# Fitting a nanobody to a HigB family toxin

The surface covered by this nanobody was a largely helical face of a HigB family toxin, from a type II toxin-antitoxin system of Alphaproteobacteria. Arginines and acidic side chains lay there among alanines, a proline and a phenylalanine. All structures and outcomes here were model predictions, and experiments might show something different.

Target sequence: MRIIARNTITDFAANHPETRAPLEHWFRITKAAEWNTPQEVLASFSKSKVLNAERVRFEIGGGDYRLIAAFDFRRKIVFIKFIGTHAEYDRIDALTVSKH

Starting nanobody: EVQLVESGGGVVQPGGSLRLSCAASGFTISDNAMYWYRQAAGIERELIASIGTKGGTYYVKSVKGRFTISRDNSENTMYLQMNSLRAEDTGLYYCAKIEFYDKVTDSDLASSKDYWGQGTLVTVSS

Folding the sequences together gives this model.
Amino acid sequence: MRIIARNTITDFAANHPETRAPLEHWFRITKAAEWNTPQEVLASFSKSKVLNAERVRFEIGGGDYRLIAAFDFRRKIVFIKFIGTHAEYDRIDALTVSKH
Amino acid sequence: EVQLVESGGGVVQPGGSLRLSCAASGFTISDNAMYWYRQAAGIERELIASIGTKGGTYYVKSVKGRFTISRDNSENTMYLQMNSLRAEDTGLYYCAKIEFYDKVTDSDLASSKDYWGQGTLVTVSS
Repeated sequence: MRIIARNTITDFAANHPETRAPLEHWFRITKAAEWNTPQEVLASFSKSKVLNAERVRFEIGGGDYRLIAAFDFRRKIVFIKFIGTHAEYDRIDALTVSKH
Repeated sequence: EVQLVESGGGVVQPGGSLRLSCAASGFTISDNAMYWYRQAAGIERELIASIGTKGGTYYVKSVKGRFTISRDNSENTMYLQMNSLRAEDTGLYYCAKIEFYDKVTDSDLASSKDYWGQGTLVTVSS
């Protein structure tokens, strides 16, 4: 998958060093993947949750952090919509958030 | 080709100040998260400070309030202002551009992940 925007996750890792390894793991798997459906995403990330036809929520760092991505499965593109702490995630609307 | 060159290290007394520079080439420094690490003798490198593309910063507890990371985008250079220096701040200081892994084939993939300068030595001695 092509990931947009990479620097959203690298900036988060810079400001939260404990997230670097798990975010790199997420990035490597996602970059290498050619998923066609949300169900294929769940096969690679079993603790993830499908939010709608295009959005999946991921657990990062043992559940202390959340990542929301929107997928264009036809074009093989992943858009990062949110990354933050568990507490920050509880305060946003997961279906509409766009924090790049 | 990505290159990072540190400078500004030297010998300083406790309580003194130094400003380290990290000159970048082959990429735009403002488009990347950038890092300062240090390495004391016999110890692994430790992250001490970082700056994100939007100016967000991180400092390890031992340097917070004493060190300031910054950049000058017109010079493509990152800085570390070090104040109130202590003996435990002695070591090699490295700047780094850390990239997430973007190749899927096996072979030397770890070496393409991180870019490091050569280091600049800081010695704090009475």

Numbering ran sequentially along each chain, without an antibody scheme. At the start, the binder's CDR2 lay along the target's Asp11, Ala14, Asn15 and Pro17, joined by its Tyr35 from CDR1 and Leu47 from the framework. In CDR3, Phe100 rested among target residues including Ile9 and Phe27, while Asp102, Lys113 and Asp114 formed salt bridges with the target's Arg6, Glu24 and Arg20, respectively. Each mutant was made from, and compared with, the best design so far, the incumbent.

## Tyr101Gln

Tyr101Gln, in CDR3, ranked about level with the starting design, which remained the incumbent. The tyrosine had leaned on the target's Arg28; glutamine lay against the target's Glu24 and made backbone hydrogen bonds to both. Other contacts shifted too, and the binder's Asp114 lost its salt bridge, so gains and losses may have cancelled.

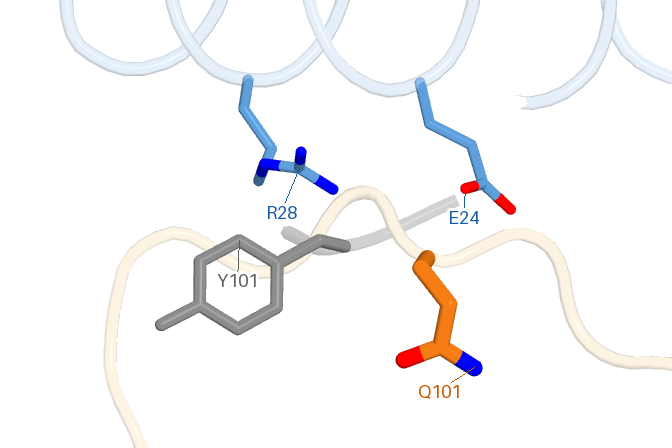
Tyr101Gln, with the old side chain in gray, the new one in orange and the target's Glu24 and Arg28 in blue. Throughout, dashed lines are the polar contacts of just the one model drawn; the description keeps to bonds found in a majority of the models.

## Tyr101His

Histidine at the same position, Tyr101His, was computed to be neutral and was not kept. It made the same contacts as glutamine, while the binder's Ile98 and Asp114 let go of the target's Arg20. Once again, new hydrogen bonds came with losses elsewhere.

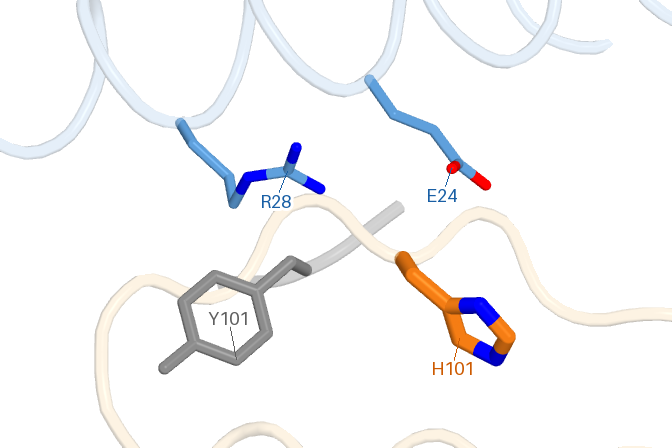
Tyr101His beside the target's Glu24 and Arg28.

## Ile98Trp

The CDR3 mutation Ile98Trp came out far ahead in the prediction, and this mutant became the incumbent. Isoleucine had reached only the target's Arg20, whereas tryptophan spread across Thr10, Arg20 and Glu24. Among the accompanying shifts, the binder's Ser112 gained hydrogen bonds to the target's Arg20 and Glu24. The broad indole probably covered surface that isoleucine left open, since even charged residues offer carbon chains for a ring to lie against.

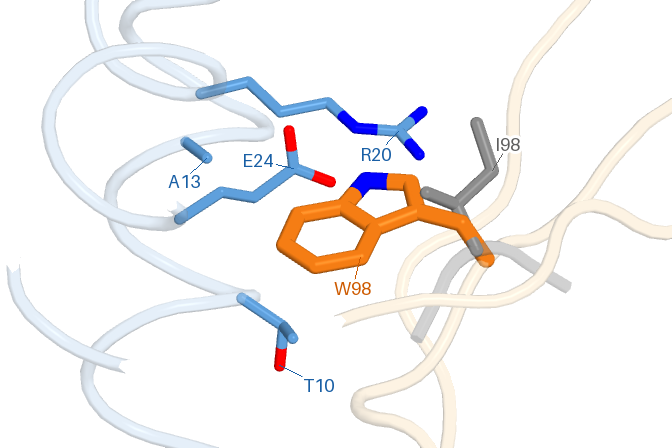
Ile98Trp among the target's Thr10, Ala13, Arg20 and Glu24.

## Ser112Arg

With Ser112Arg, also in CDR3, the nanobody was predicted to bind far more weakly. The serine's hydrogen bonds to the target's Arg20 and Glu24 disappeared, and the arginine brought its positive charge close to that same Arg20. Repulsion in place of hydrogen bonding was the likely cost.

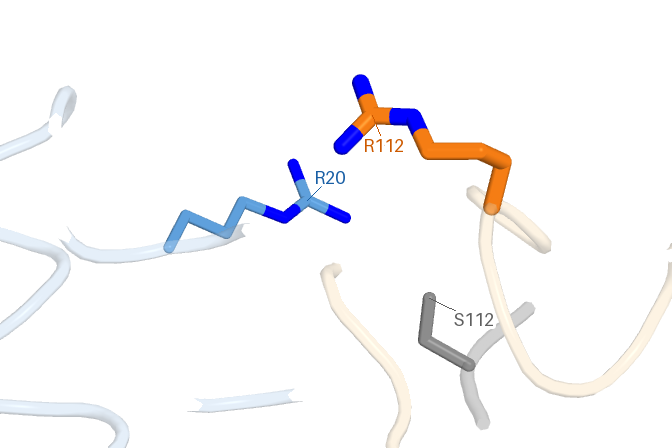
Ser112Arg near the target's Arg20, with the old binder superimposed on the new pose.

## Ser50Arg

Ser50Arg, in CDR2, ranked far lower than the incumbent. Serine had sat against the target's Ala14 and hydrogen-bonded to its backbone. The mutant could not be placed reliably on the toxin, which left no new contacts to interpret, but a site so near the target's main chain plausibly lacked room for arginine.

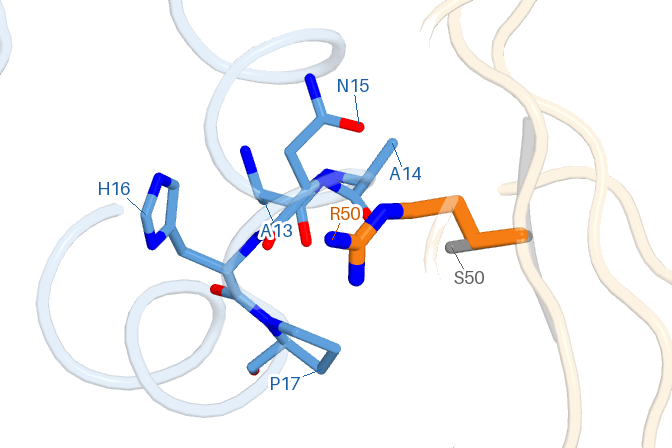
Ser50Arg overlaid on the earlier design's pose, with the target's Ala13 through Pro17.

## Ala33Asn

In CDR1, Ala33Asn was computed to be strongly unfavorable. Alanine had only grazed the target's Thr10, Asp11 and Ala14, and with asparagine no trustworthy arrangement of the complex emerged. Light contact did not necessarily mean spare room: a larger, polar group may have been hard to bury there.

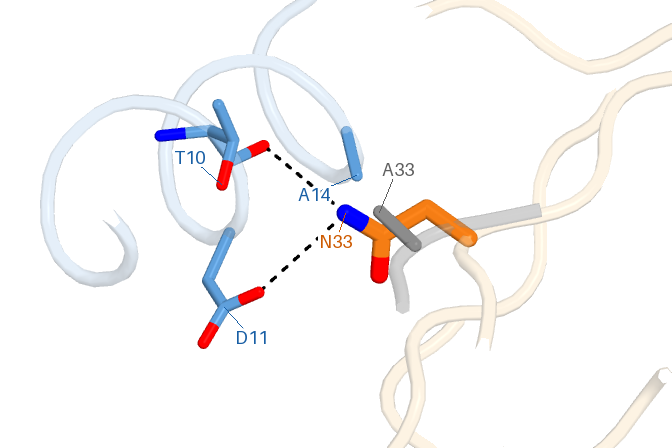
Ala33Asn facing the target's Thr10, Asp11 and Ala14.

## Gly52Lys + Phe100Met

Gly52Lys + Phe100Met, changing CDR2 and CDR3 together, was far inferior by the score. Lysine lay along the target's Asp11 and Asn15, where glycine had made hardly any contact. Methionine kept the phenylalanine's partners and added a backbone hydrogen bond to the target's Arg6, although the binder's Ser112 lost its bond to the target's Arg20. The contacts did not explain so large a fall, and neither mutation could be blamed alone.

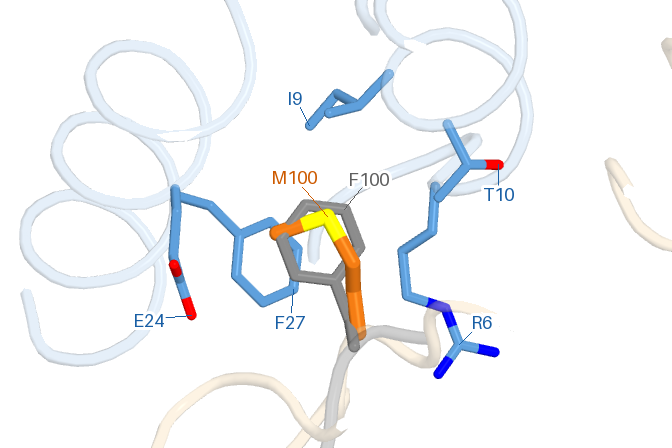
Phe100Met among the target's Arg6, Ile9, Thr10, Glu24 and Phe27.

## Tyr101Arg

Tyr101Arg came out about even in the prediction, leaving the incumbent in place. With the binder's Trp98 present, the tyrosine merely brushed the target's Arg6 and Lys31, and arginine was similarly remote from Arg6 and Phe27. This side chain seemed too peripheral for the added charge to matter much.

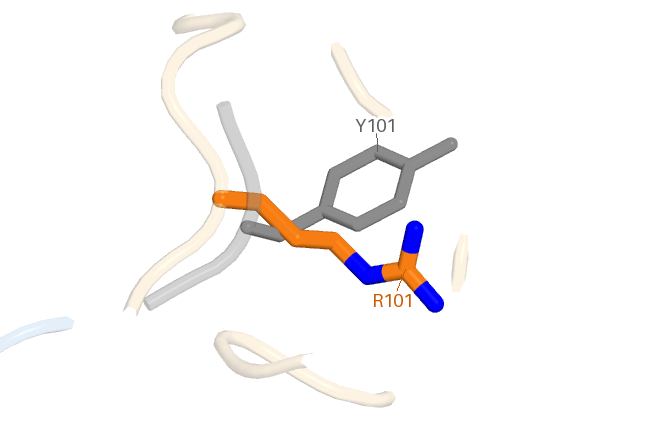
Tyr101Arg, with no target residue close enough to be drawn.

## Phe100Tyr

Phe100Tyr added a single hydroxyl to CDR3, and the mutant ranked far lower. Phenylalanine had nestled among the target's Arg6, Ile9, Thr10, Glu24 and Phe27; the tyrosine version yielded no dependable pose. Perhaps the hydroxyl crowded this pocket, or would have been buried without a hydrogen-bonding partner.

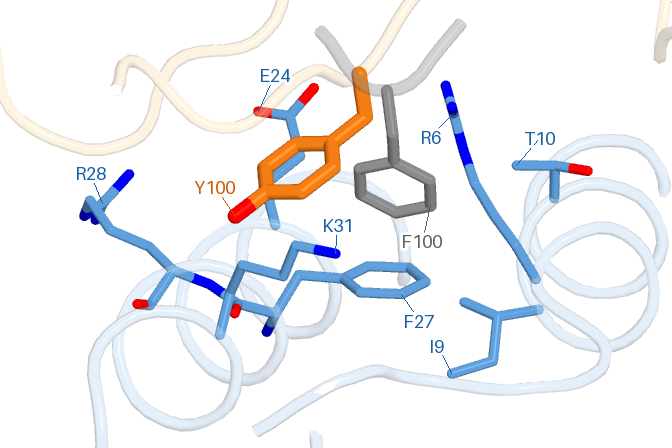
Phe100Tyr with the target's Arg6, Ile9, Thr10, Glu24, Phe27, Arg28 and Lys31.

## Tyr101Thr

Tyr101Thr was computed to be favorable, and it joined Trp98 in the incumbent. Threonine scarcely reached the target's Arg6 and Phe27, just as tyrosine had scarcely reached Arg6 and Lys31, so the contacts offered no explanation. A small, beta-branched residue may have suited the shape of CDR3 in a way that glutamine, histidine and arginine did not.

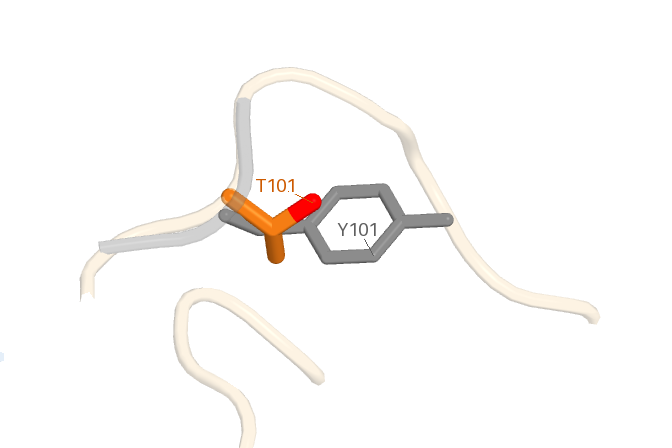
Tyr101Thr, with no target residue near enough to appear.

## Asp114Asn

The CDR3 mutant Asp114Asn came out far behind in the prediction. Its salt bridge with the target's Arg20 became a hydrogen bond, and the binder's Trp98 lost contact with the target's Glu24 while gaining Ala13. Because asparagine nearly matches aspartate in size, the missing negative charge was the most likely cause.

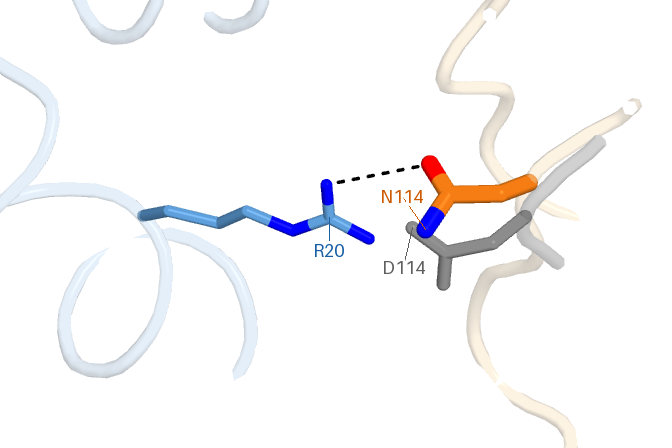
Asp114Asn next to the target's Arg20.

## Asp102Tyr

Asp102Tyr, in the same loop, was predicted to bind more weakly. Aspartate had formed salt bridges with the target's Arg6 and Lys31. Tyrosine lay against those residues and Phe27, and hydrogen-bonded to the backbone of the target's Ile3, while the binder's Trp98 slipped off the target's Glu24. The added packing apparently did not repay the lost charge pairing.

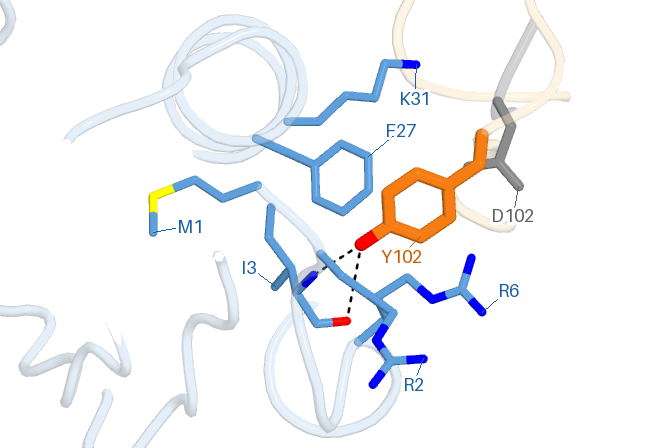
Asp102Tyr with the target's Met1, Arg2, Ile3, Arg6, Phe27 and Lys31.

## Trp98Ile

Restoring the starting residue with Trp98Ile was far inferior by the score. Coverage of the target's Thr10, Arg20 and Glu24 shrank back to Arg20 alone, and the binder's Phe100 exchanged the target's Arg6 for Leu23. The comparison had now run in both directions, supporting the idea that the large ring mattered.

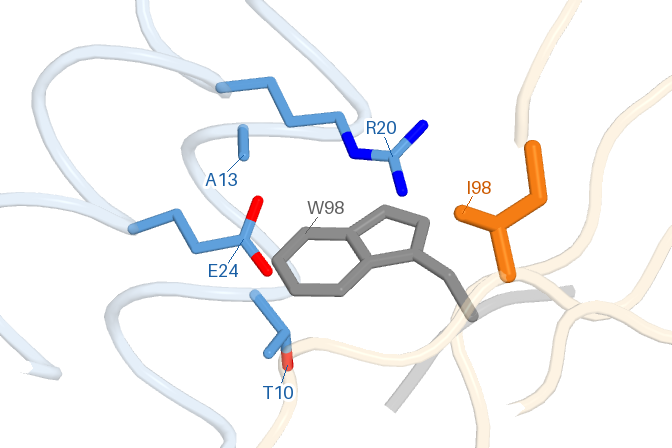
Trp98Ile among the target's Thr10, Ala13, Arg20 and Glu24.

## Asp114Lys

The charge reversal Asp114Lys was computed to be highly unfavorable. Aspartate had paired with the target's Arg20, and the lysine mutant found no convincing position on the toxin. Like charges presumably repelled, consistent with the asparagine result.

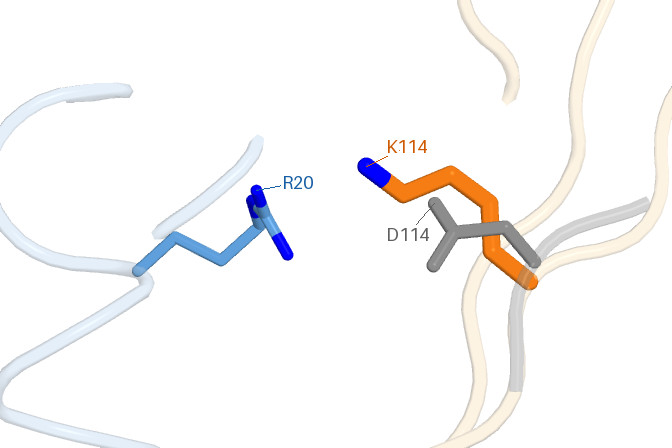
Asp114Lys beside the target's Arg20.

## Tyr58Val + Asp114Glu

Tyr58Val + Asp114Glu, in CDR2 and CDR3, ranked far lower. Valine still touched the target's Asn15 and Pro17, and glutamate still formed the salt bridge with its Arg20, so the contacts gave no clear reason. Valine may have covered less surface, or the longer glutamate may have fitted awkwardly; the double mutant could not separate these possibilities.

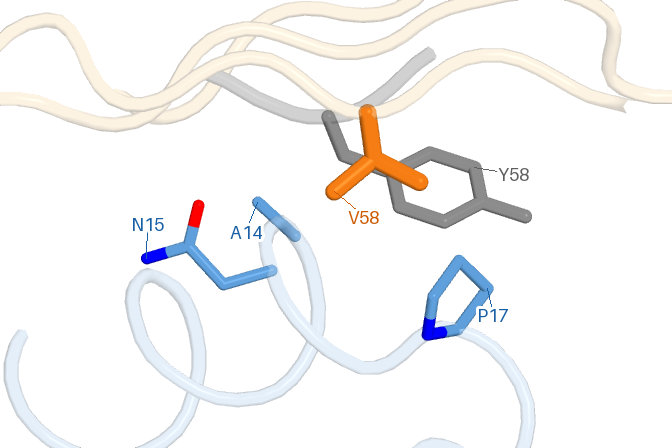
Tyr58Val with the target's Ala14, Asn15 and Pro17.

## Ser111Ala

Ser111Ala, in CDR3, left the ranking essentially unchanged and was not carried forward. Serine had rested on the target's Arg28, and alanine rested on its Glu24 instead. One small contact replaced another, and the hydroxyl appeared dispensable.

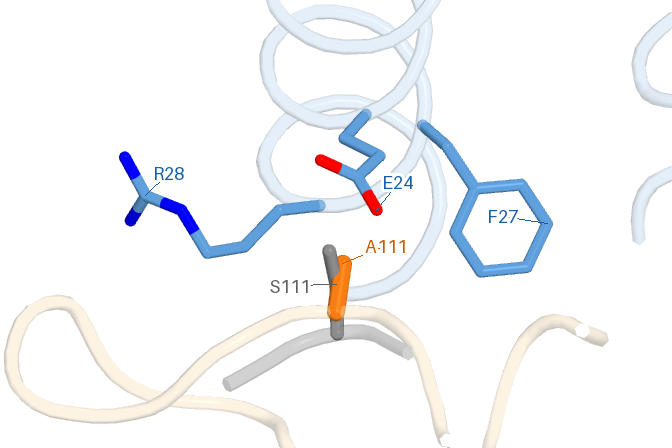
Ser111Ala near the target's Glu24, Phe27 and Arg28.

## Phe100Leu

Phe100Leu came out behind in the prediction. Leucine kept contact with the target's Arg6, Ile9, Thr10 and Phe27 and gained a backbone hydrogen bond to Arg6, but no longer reached Glu24. The setback was smaller than tyrosine's had been, suggesting that the pocket tolerated a smaller hydrophobic group more readily than an added hydroxyl.

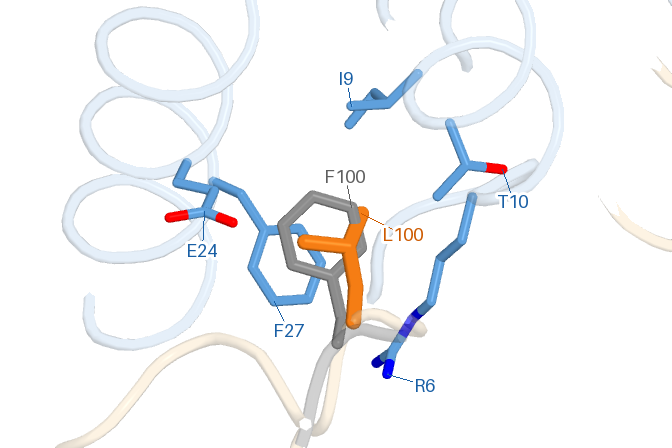
Phe100Leu among the target's Arg6, Ile9, Thr10, Glu24 and Phe27.

## Gly52Thr + Ser111Ile

Gly52Thr + Ser111Ile was predicted to bind more tightly and became the incumbent. In CDR2, threonine settled against the target's Asp11, which glycine had only skimmed. In CDR3, isoleucine spanned the target's Glu24, Phe27 and Arg28, where serine had met only Arg28. Both mutations plausibly filled open space, but neither was tried alone, so the credit belonged to the pair.

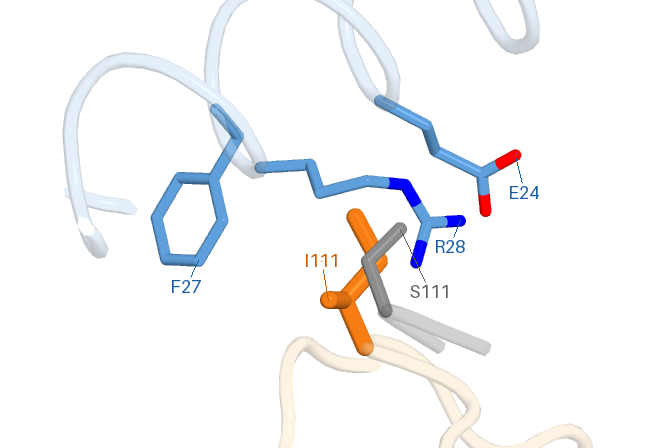
Ser111Ile beside the target's Glu24, Phe27 and Arg28.

## Thr52Lys

Thr52Lys, in CDR2, was inferior by the score, and threonine stayed. Lysine retained the contact with the target's Asp11 and extended to Asn15, but formed no salt bridge with that aspartate. Confining a long, charged side chain without pairing its charge may have cost more than the extra contact returned.

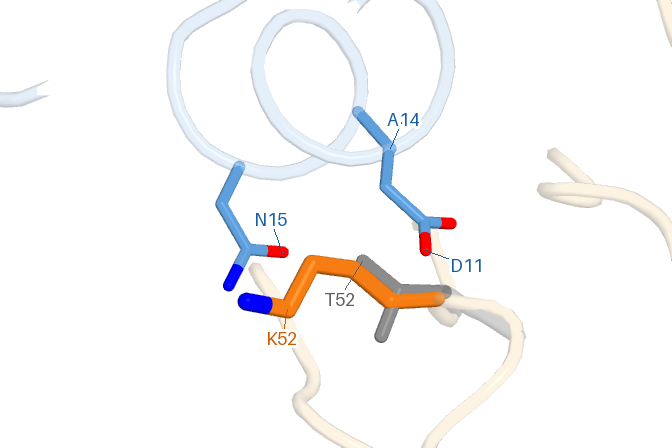
Thr52Lys with the target's Asp11, Ala14 and Asn15.

## Gly52Thr + Ile98Trp + Tyr101Thr + Ser111Ile

The best design overall carried these four mutations. It ranked far higher than the starting nanobody, and its interface was predicted with confidence.

Final nanobody: EVQLVESGGGVVQPGGSLRLSCAASGFTISDNAMYWYRQAAGIERELIASITTKGGTYYVKSVKGRFTISRDNSENTMYLQMNSLRAEDTGLYYCAKWEFTDKVTDSDLAISKDYWGQGTLVTVSS

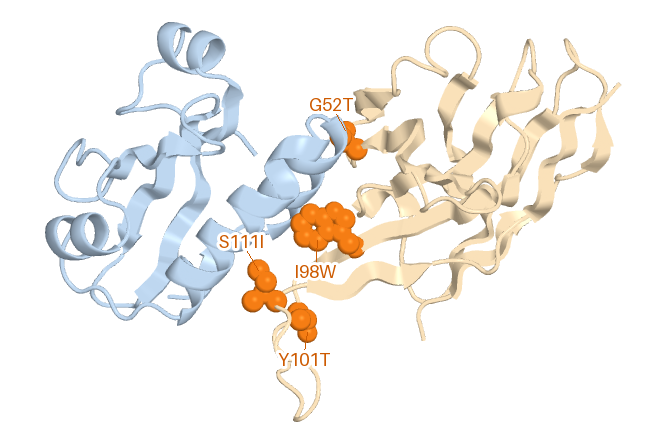
The whole final complex, with the target in pale blue, the binder in pale orange and the side chains that differ from the start as orange spheres.

What did this target want from a binder? The predictions favored a CDR3 that combined broad packing with matched charges. Tryptophan at binder position 98 covered the target's Thr10, Arg20 and Glu24, and phenylalanine at 100 fitted beside the target's Ile9 and Phe27. Aspartates at binder positions 102 and 114 paired with the target's basic residues, the first with Arg6 and Lys31 and the second with Arg20, while serine at 112 hydrogen-bonded to the target's Arg20 and Glu24.

Near the target's Ala14, the predictions favored keeping the binder's small Ala33 and Ser50, with Thr53 and Tyr58 making contacts nearby. Threonine at binder position 52 and isoleucine at 111 were favored as a pair. Position 101 tolerated varied side chains, with threonine preferred for reasons the contacts did not reveal.

The changes to avoid, by these predictions, were positive charge at binder positions 112 or 114, loss of either aspartate, arginine at 50, asparagine at 33, lysine at 52, and even conservative replacements of Phe100.